Biochemist: The target is a putative restriction endonuclease domain-containing protein from Streptomyces: MGGITMTAEPIAEPTPEPADERSGTRWPVPPPEGYTVDDLFTLPGLPPHTELIDGSLVLASPQRRFHNKMMELLVNGLRSTLPENLSVEREMTVVLDRRNGPEPDVSIVRAEVVSDFTQTRFQARDVLLAVEVVSPDSQARDHDSKPGKYAAAGIPHFWLVEMTEPN

The starting antibody Fv, numbered sequentially along each chain, is: VH: EVQLQESGPGLVKPGGSLSLSCAASGFTFSKYEMSWVRQTPERGLEWVAYINTFGYPAYAPSTVKGRFTVSRDNAKNTLYLQMNSLTSEDTAVYYCAAKKSFPFSGMVYWGQGTLVTVSS VL: DIQMTQSPASLSASVGDRVTITCRASENIAGLLAWYQQKPGKSPKLLVYNAKKLQEGVPSRFSGSGSGTDFSLTISSLQPEDFATYYCQHYLSFPWTFGSGTKLEIK

Predicted structure:
Amino acid sequence: MGGITMTAEPIAEPTPEPADERSGTRWPVPPPEGYTVDDLFTLPGLPPHTELIDGSLVLASPQRRFHNKMMELLVNGLRSTLPENLSVEREMTVVLDRRNGPEPDVSIVRAEVVSDFTQTRFQARDVLLAVEVVSPDSQARDHDSKPGKYAAAGIPHFWLVEMTEPN
Amino acid sequence: EVQLQESGPGLVKPGGSLSLSCAASGFTFSKYEMSWVRQTPERGLEWVAYINTFGYPAYAPSTVKGRFTVSRDNAKNTLYLQMNSLTSEDTAVYYCAAKKSFPFSGMVYWGQGTLVTVSS
Amino acid sequence: DIQMTQSPASLSASVGDRVTITCRASENIAGLLAWYQQKPGKSPKLLVYNAKKLQEGVPSRFSGSGSGTDFSLTISSLQPEDFATYYCQHYLSFPWTFGSGTKLEIK
């Protein structure tokens, strides 16, 4: 159960066969149906923030400092206005189904399903809002499929937050 | 001066189809999540369908799934409900309703309601 | 599906009384509960959202309380215009469901 992933970009980088399959960490050839959500949490050597989209592992690109600042503002703003029984979470995998485990930049979940620091994922039924913070110059198409996937899994609310030039 | 106005009442025979519309004014329609809610004296209020600002729907699964389709036209400020294969159990007053997606609230704007009657 | 159990089904009270209507969810709804008022022939009107937040324009004699699974709507001093049917509703996960209503009648 290994594989080649696409990046988070809308025109995903081709899923390269690792150019050198004989060195370093190599995941097994994916099953014919692709990877499952369990593979996100059992495959060795996956980079942080790897997502599973329609059975394909998608690696994250490095984030700009502006993205991180926007995340901080968004999280703080949401926490100041939410009911006590909801929790604002960053960069946690949300399990939509066996073939889909995206990692929204921000999610709002029921506080009762937030456990200790070893927790790795949330179930879609416990998620109220998924937020993606995207840049206008690189990531507009990444969000074309996610709103529908979140909706199909029963998540009521989805936001796309556009990164714009700072004033 | 917010207004939601459902299409006029409808009478249809069992197995028939009916399309409802809801015209919105007085608020930025494209920024509101929309729902259809129906009511009878016997069953009270029942959520039927929802559509988010991106046009992705959700449906009450055990009663209306597969027979009803909700849609919206943000350019025309109009919410729609297509109802097929109607039965007498679908007889109700149908409301359109609106809510903001944040800070997560109930439905703040409601239409006047329109009666749908499914009868021979 | 989350079931909303509302009680009592009906209630008689006098102007000036304090009344409390309850709503129980079959599972934790994280405080995502609204209260509506409906008068005969009218559409519902939002009173309280997120269990405790008073909707703009609603008189302060209305208040919501509760968390988790147990919620209440209280009217501290009934006015003649408060005789109506009251519904609770959760909006945590689909399907969203309403309680069966509490009819508040004049004694």

Structural biologist: All structures and binding effects here come from computed models of the complex, not from measurements.

Biochemist: What does VL tryptophan 96 to isoleucine do?

Structural biologist: Predicted binding is greatly reduced. Trp96, in CDR-L3, only grazes target Pro156, yet with isoleucine the model cannot place the antibody reliably. So light a contact hardly explains that; the large ring may support the neighbouring loops.

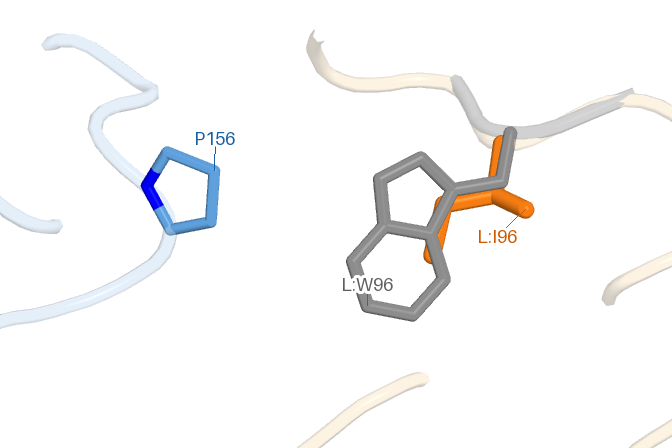
VL tryptophan 96 to isoleucine, overlaid on the earlier pose near Pro156, with the old side chain gray, the new one orange and target residues blue. These views use one predicted model apiece and draw its polar contacts as dashes; some don't hold up in repeat predictions, and the text doesn't count them.

Biochemist: And VH tyrosine 56 to leucine with VL asparagine 28 to lysine?

Structural biologist: This mutant is far less likely to bind, by the model. Tyr56, in CDR-H2, lies against a target helix at Pro147, Gly148 and Ala151, while Asn28, in CDR-L1, hydrogen-bonds to target Arg110 and Glu112. No dependable complex emerges, and either mutation could be responsible.

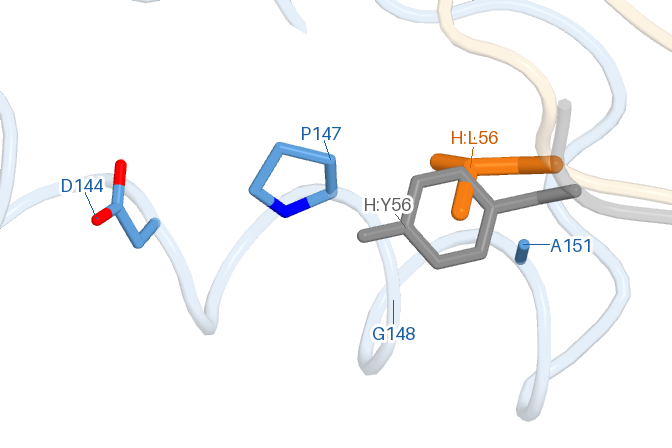
VH tyrosine 56 to leucine beside target Asp144, Pro147, Gly148 and Ala151.

Biochemist: What about VH phenylalanine 104 to proline with VL glutamate 27 to aspartate?

Structural biologist: The pair is predicted to be strongly deleterious, leaving the binding mode uncertain. Phe104, in CDR-H3, fills a largely hydrophobic target patch of Leu82, Leu86, Ile108, Leu128, Leu129 and His157, whereas Glu27 just brushes Arg110. Losing the ring is the likelier cause, though the mutations aren't separated.

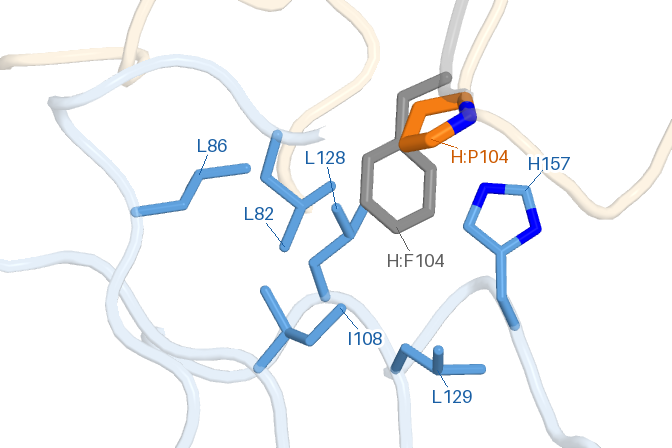
VH phenylalanine 104 to proline among target Leu82, Leu86, Ile108, Leu128, Leu129 and His157.

Biochemist: How does VH tyrosine 56 to isoleucine fare alone?

Structural biologist: It is predicted to bind much worse, with no settled placement. Target Gly148 and Ala151 offer a shallow surface, which a flat ring probably covers better than a branched side chain.

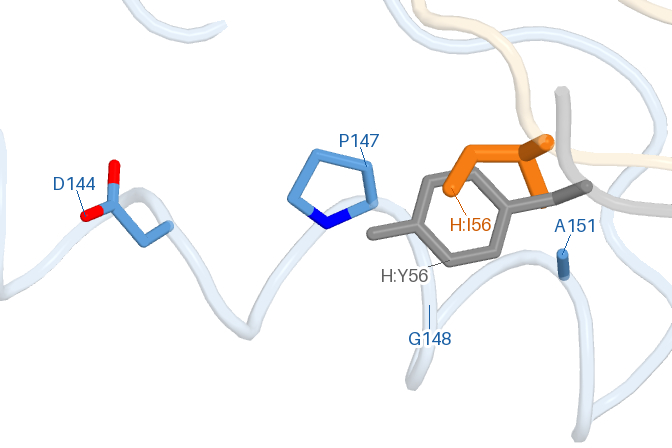
VH tyrosine 56 to isoleucine beside target Pro147, Gly148 and Ala151.

Biochemist: And VL tyrosine 91 to leucine?

Structural biologist: Predicted binding is improved, making this the running best. Tyr91, in CDR-L3, skims target Leu128, and leucine makes no lasting target contact. However, VL Trp96 now rests against target His157, so the benefit may come indirectly from the loop resettling.

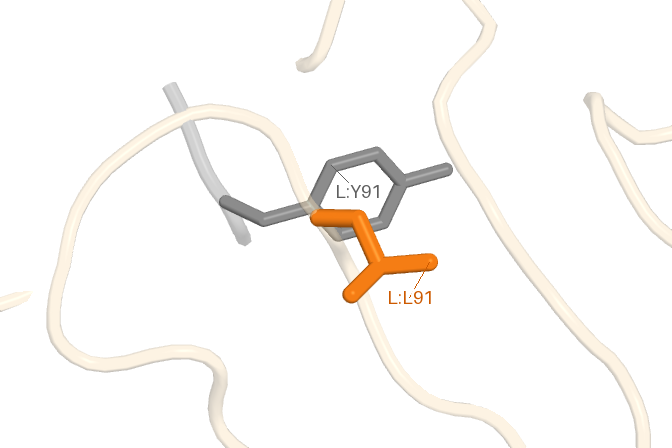
VL tyrosine 91 to leucine, with no target residue close enough to draw.

Biochemist: On that background, what does VL leucine 92 to arginine do?

Structural biologist: Binding becomes much less likely, by the model. Leu92 sits against target Arg110 and Leu128, and arginine yields no trustworthy complex. A positive charge beside Arg110 may be repelled, and the compact hydrophobic fit is probably lost.

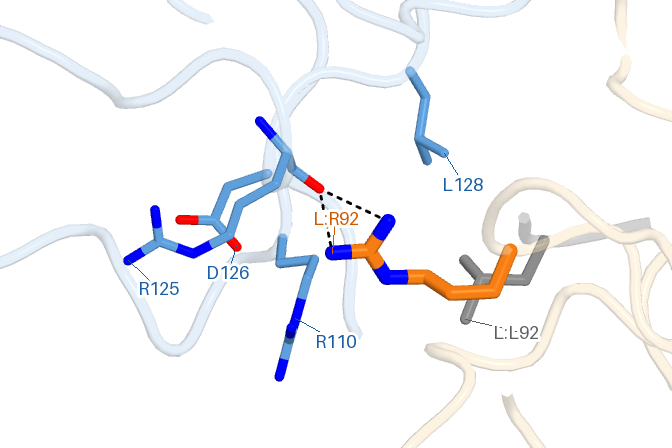
VL leucine 92 to arginine near target Arg110, Arg125, Asp126 and Leu128.

Biochemist: What about VL tryptophan 96 to serine?

Structural biologist: That is predicted to be highly deleterious. Trp96 leans on target His157 in the running best, and serine leaves the docking unresolved. Both a hydrophobic and a polar replacement fare badly, suggesting the ring's size and shape matter.

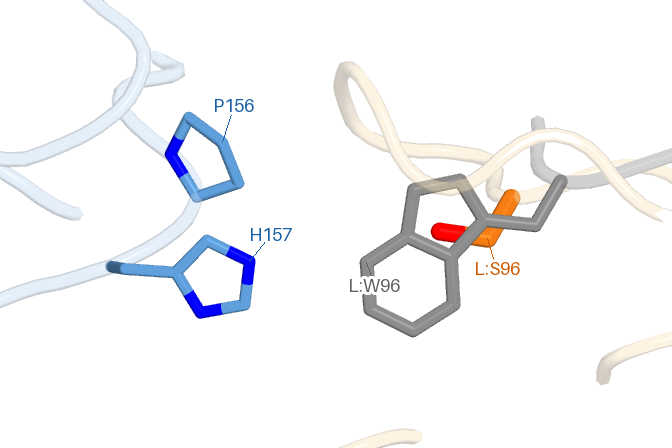
VL tryptophan 96 to serine near target Pro156 and His157.

Biochemist: And VL asparagine 28 to tyrosine with VL leucine 92 to phenylalanine?

Structural biologist: Predicted binding drops sharply. Asn28 now only skirts target Asn85 and Arg110, while Leu92 meets Arg110 and Leu128. With both rings present, the model finds no convincing arrangement. Crowding around Arg110 is plausible, but neither mutation can be singled out.

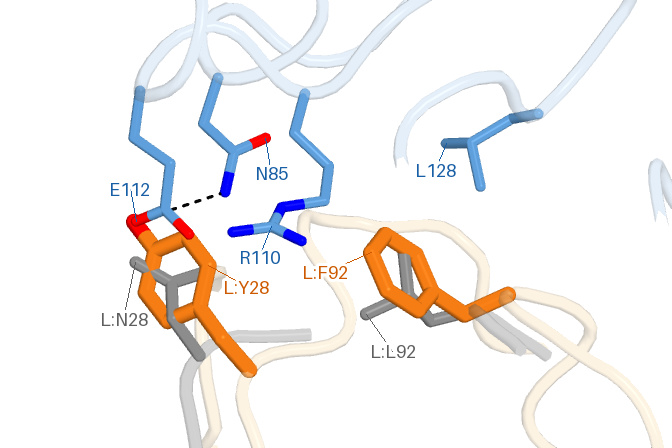
VL asparagine 28 to tyrosine and leucine 92 to phenylalanine near target Asn85, Arg110, Glu112 and Leu128.

Biochemist: How about VH serine 101 to alanine?

Structural biologist: The mutant is predicted to bind worse. Ser101, in CDR-H3, lightly touches target Trp159, and alanine grazes His157 and Trp159. These contacts explain little, though Ser101 hydrogen-bonds to Trp159 in the starting design, hinting that a polar group is useful here.

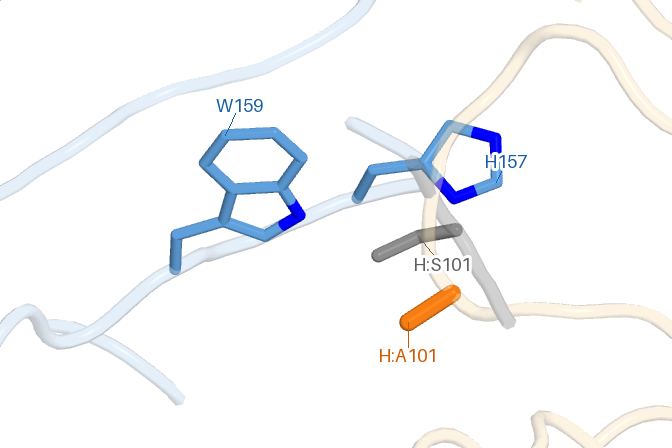
VH serine 101 to alanine near target His157 and Trp159.

Biochemist: What happens with VH methionine 107 to leucine and VL leucine 91 back to tyrosine?

Structural biologist: Predicted binding is reduced. Neither position holds a steady target contact before or after, so the effect is presumably indirect. It fits the earlier preference for Leu91, although the VH mutation may contribute.

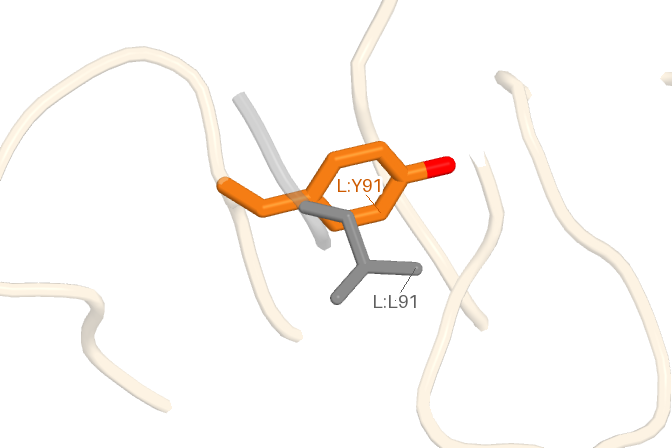
VL leucine 91 to tyrosine, with no target residue within drawing range.

Biochemist: And VH tyrosine 56 to arginine with VH phenylalanine 102 to tryptophan?

Structural biologist: Together they are predicted to bind far worse, and no reliable geometry results. Tyr56 covers the target helix, and Phe102 lies against target Trp159. Losing Tyr56 could suffice, as the isoleucine mutant suggests, so Trp102 cannot be judged separately.

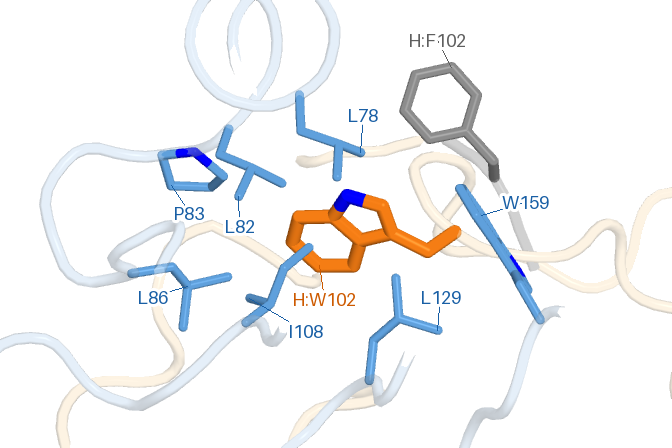
VH phenylalanine 102 to tryptophan, overlaid on the earlier pose near target Leu82, Leu129 and Trp159.

Biochemist: What about VH serine 101 to asparagine with VH phenylalanine 104 to tryptophan?

Structural biologist: This pair is predicted to be beneficial and becomes the running best. Where serine only brushes the target's Trp159, Asn101 hydrogen-bonds to the Phe158 backbone and, through its own backbone, to Trp159. Trp104 keeps phenylalanine's contact with target Ile108 and meets Pro83 in place of Leu82 and His157. VH Pro103 also settles against target Leu128 and Leu129, and VH Glu33 against His157. Better strand hydrogen bonding and a broader ring could both help; the credit can't be divided.

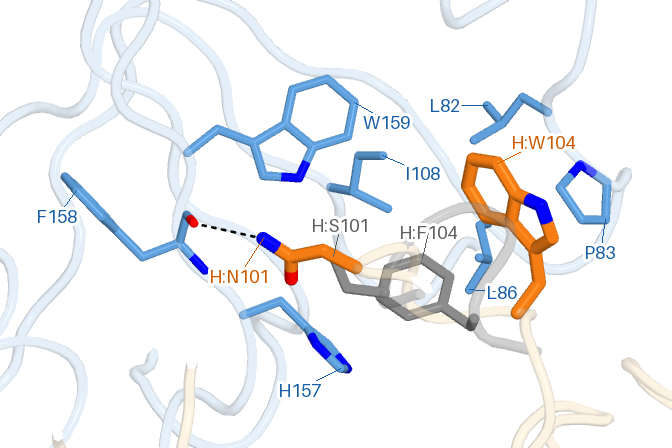
VH serine 101 to asparagine and phenylalanine 104 to tryptophan, with the old binder overlaid on the new pose, near target Pro83, Ile108, Phe158 and Trp159.

Biochemist: From there, what does VH glutamate 33 to isoleucine do?

Structural biologist: It is more likely to bind, by the model, and is carried forward as the running best. Glu33, in CDR-H1, both hydrogen-bonds to and presses against target His157; isoleucine keeps only the packing. His157 instead gains hydrogen bonds from VH Lys99 and the VH Phe102 backbone, while losing VL Trp96. VH Tyr50 also closes onto target Pro156. Removing the carboxylate may free Lys99 and His157 to pair up.

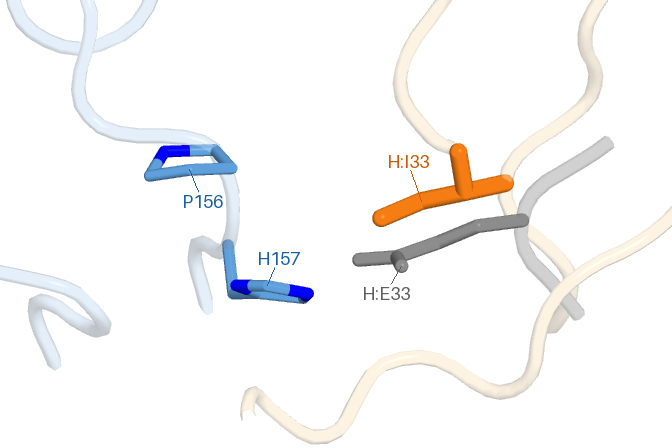
VH glutamate 33 to isoleucine beside target Pro156 and His157.

Biochemist: And VH proline 103 to alanine?

Structural biologist: The mutation is predicted to be deleterious. Proline nestles against target Leu128, Leu129 and His157, but alanine retains only Leu128. VH Phe102 also loses target Trp159, although VL Leu32 gains Leu86. Proline probably both fills space and holds CDR-H3 in shape.

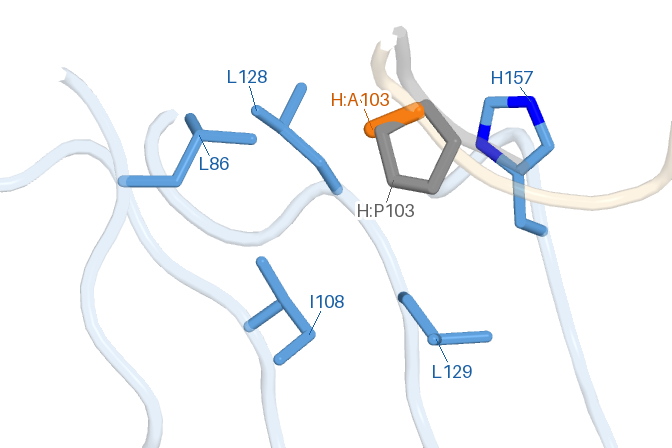
VH proline 103 to alanine near target Leu128, Leu129 and His157.

Biochemist: What about VH lysine 100 to leucine?

Structural biologist: Predicted binding is essentially unchanged, so the running best keeps lysine. Either side chain makes only glancing contact with target His157, suggesting the charge matters little.

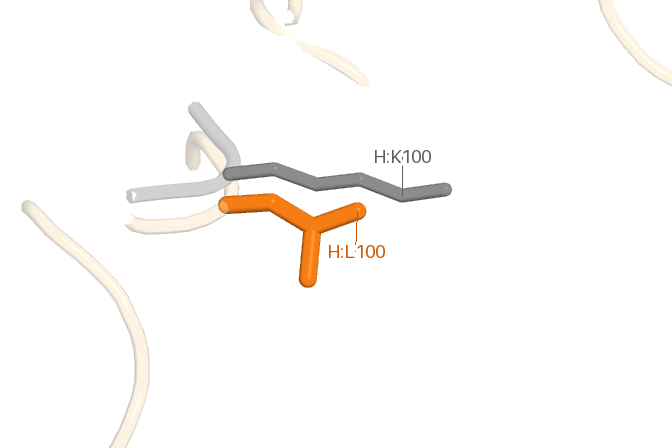
VH lysine 100 to leucine, with no target residue near enough to show.

Biochemist: Which design is best overall?

Structural biologist: The one carrying VH Ile33, Asn101 and Trp104 with VL Leu91. It is predicted to bind far better than the start, with a confidently modelled interface: VH: EVQLQESGPGLVKPGGSLSLSCAASGFTFSKYIMSWVRQTPERGLEWVAYINTFGYPAYAPSTVKGRFTVSRDNAKNTLYLQMNSLTSEDTAVYYCAAKKNFPWSGMVYWGQGTLVTVSS VL: DIQMTQSPASLSASVGDRVTITCRASENIAGLLAWYQQKPGKSPKLLVYNAKKLQEGVPSRFSGSGSGTDFSLTISSLQPEDFATYYCQHLLSFPWTFGSGTKLEIK

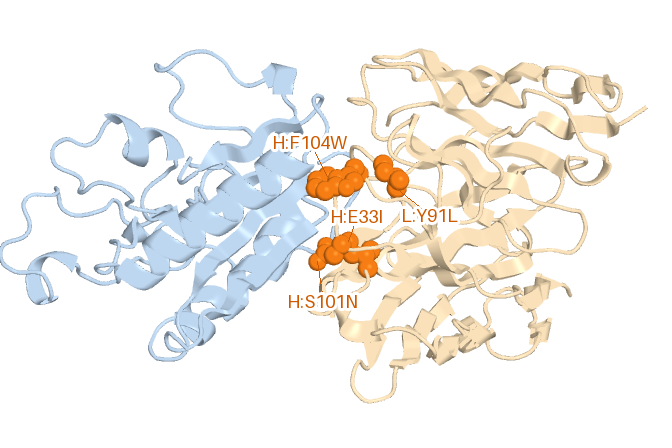
The whole final complex, with the target pale blue, the binder pale orange and side chains that differ from the start as orange spheres.

Biochemist: So what does this target want from a binder?

Structural biologist: The predictions favor hydrogen bonds along the target's His157 to Trp159 strand, from VH Lys99, Asn101 and the Phe102 backbone, with hydrophobic VH Ile33 alongside. They favor a large aromatic at VH 104 over target Leu82, Pro83, Leu86 and Ile108, and VH Pro103 against Leu128 and Leu129. VH Tyr56 suits the shallow target helix, VL Trp96 belongs near Pro156, and leucine suits VL 91 and 92. They disfavor giving up the rings at VH 56 or VL 96, trimming VH 101 or 103 to alanine, and placing arginine at VL 92 beside target Arg110.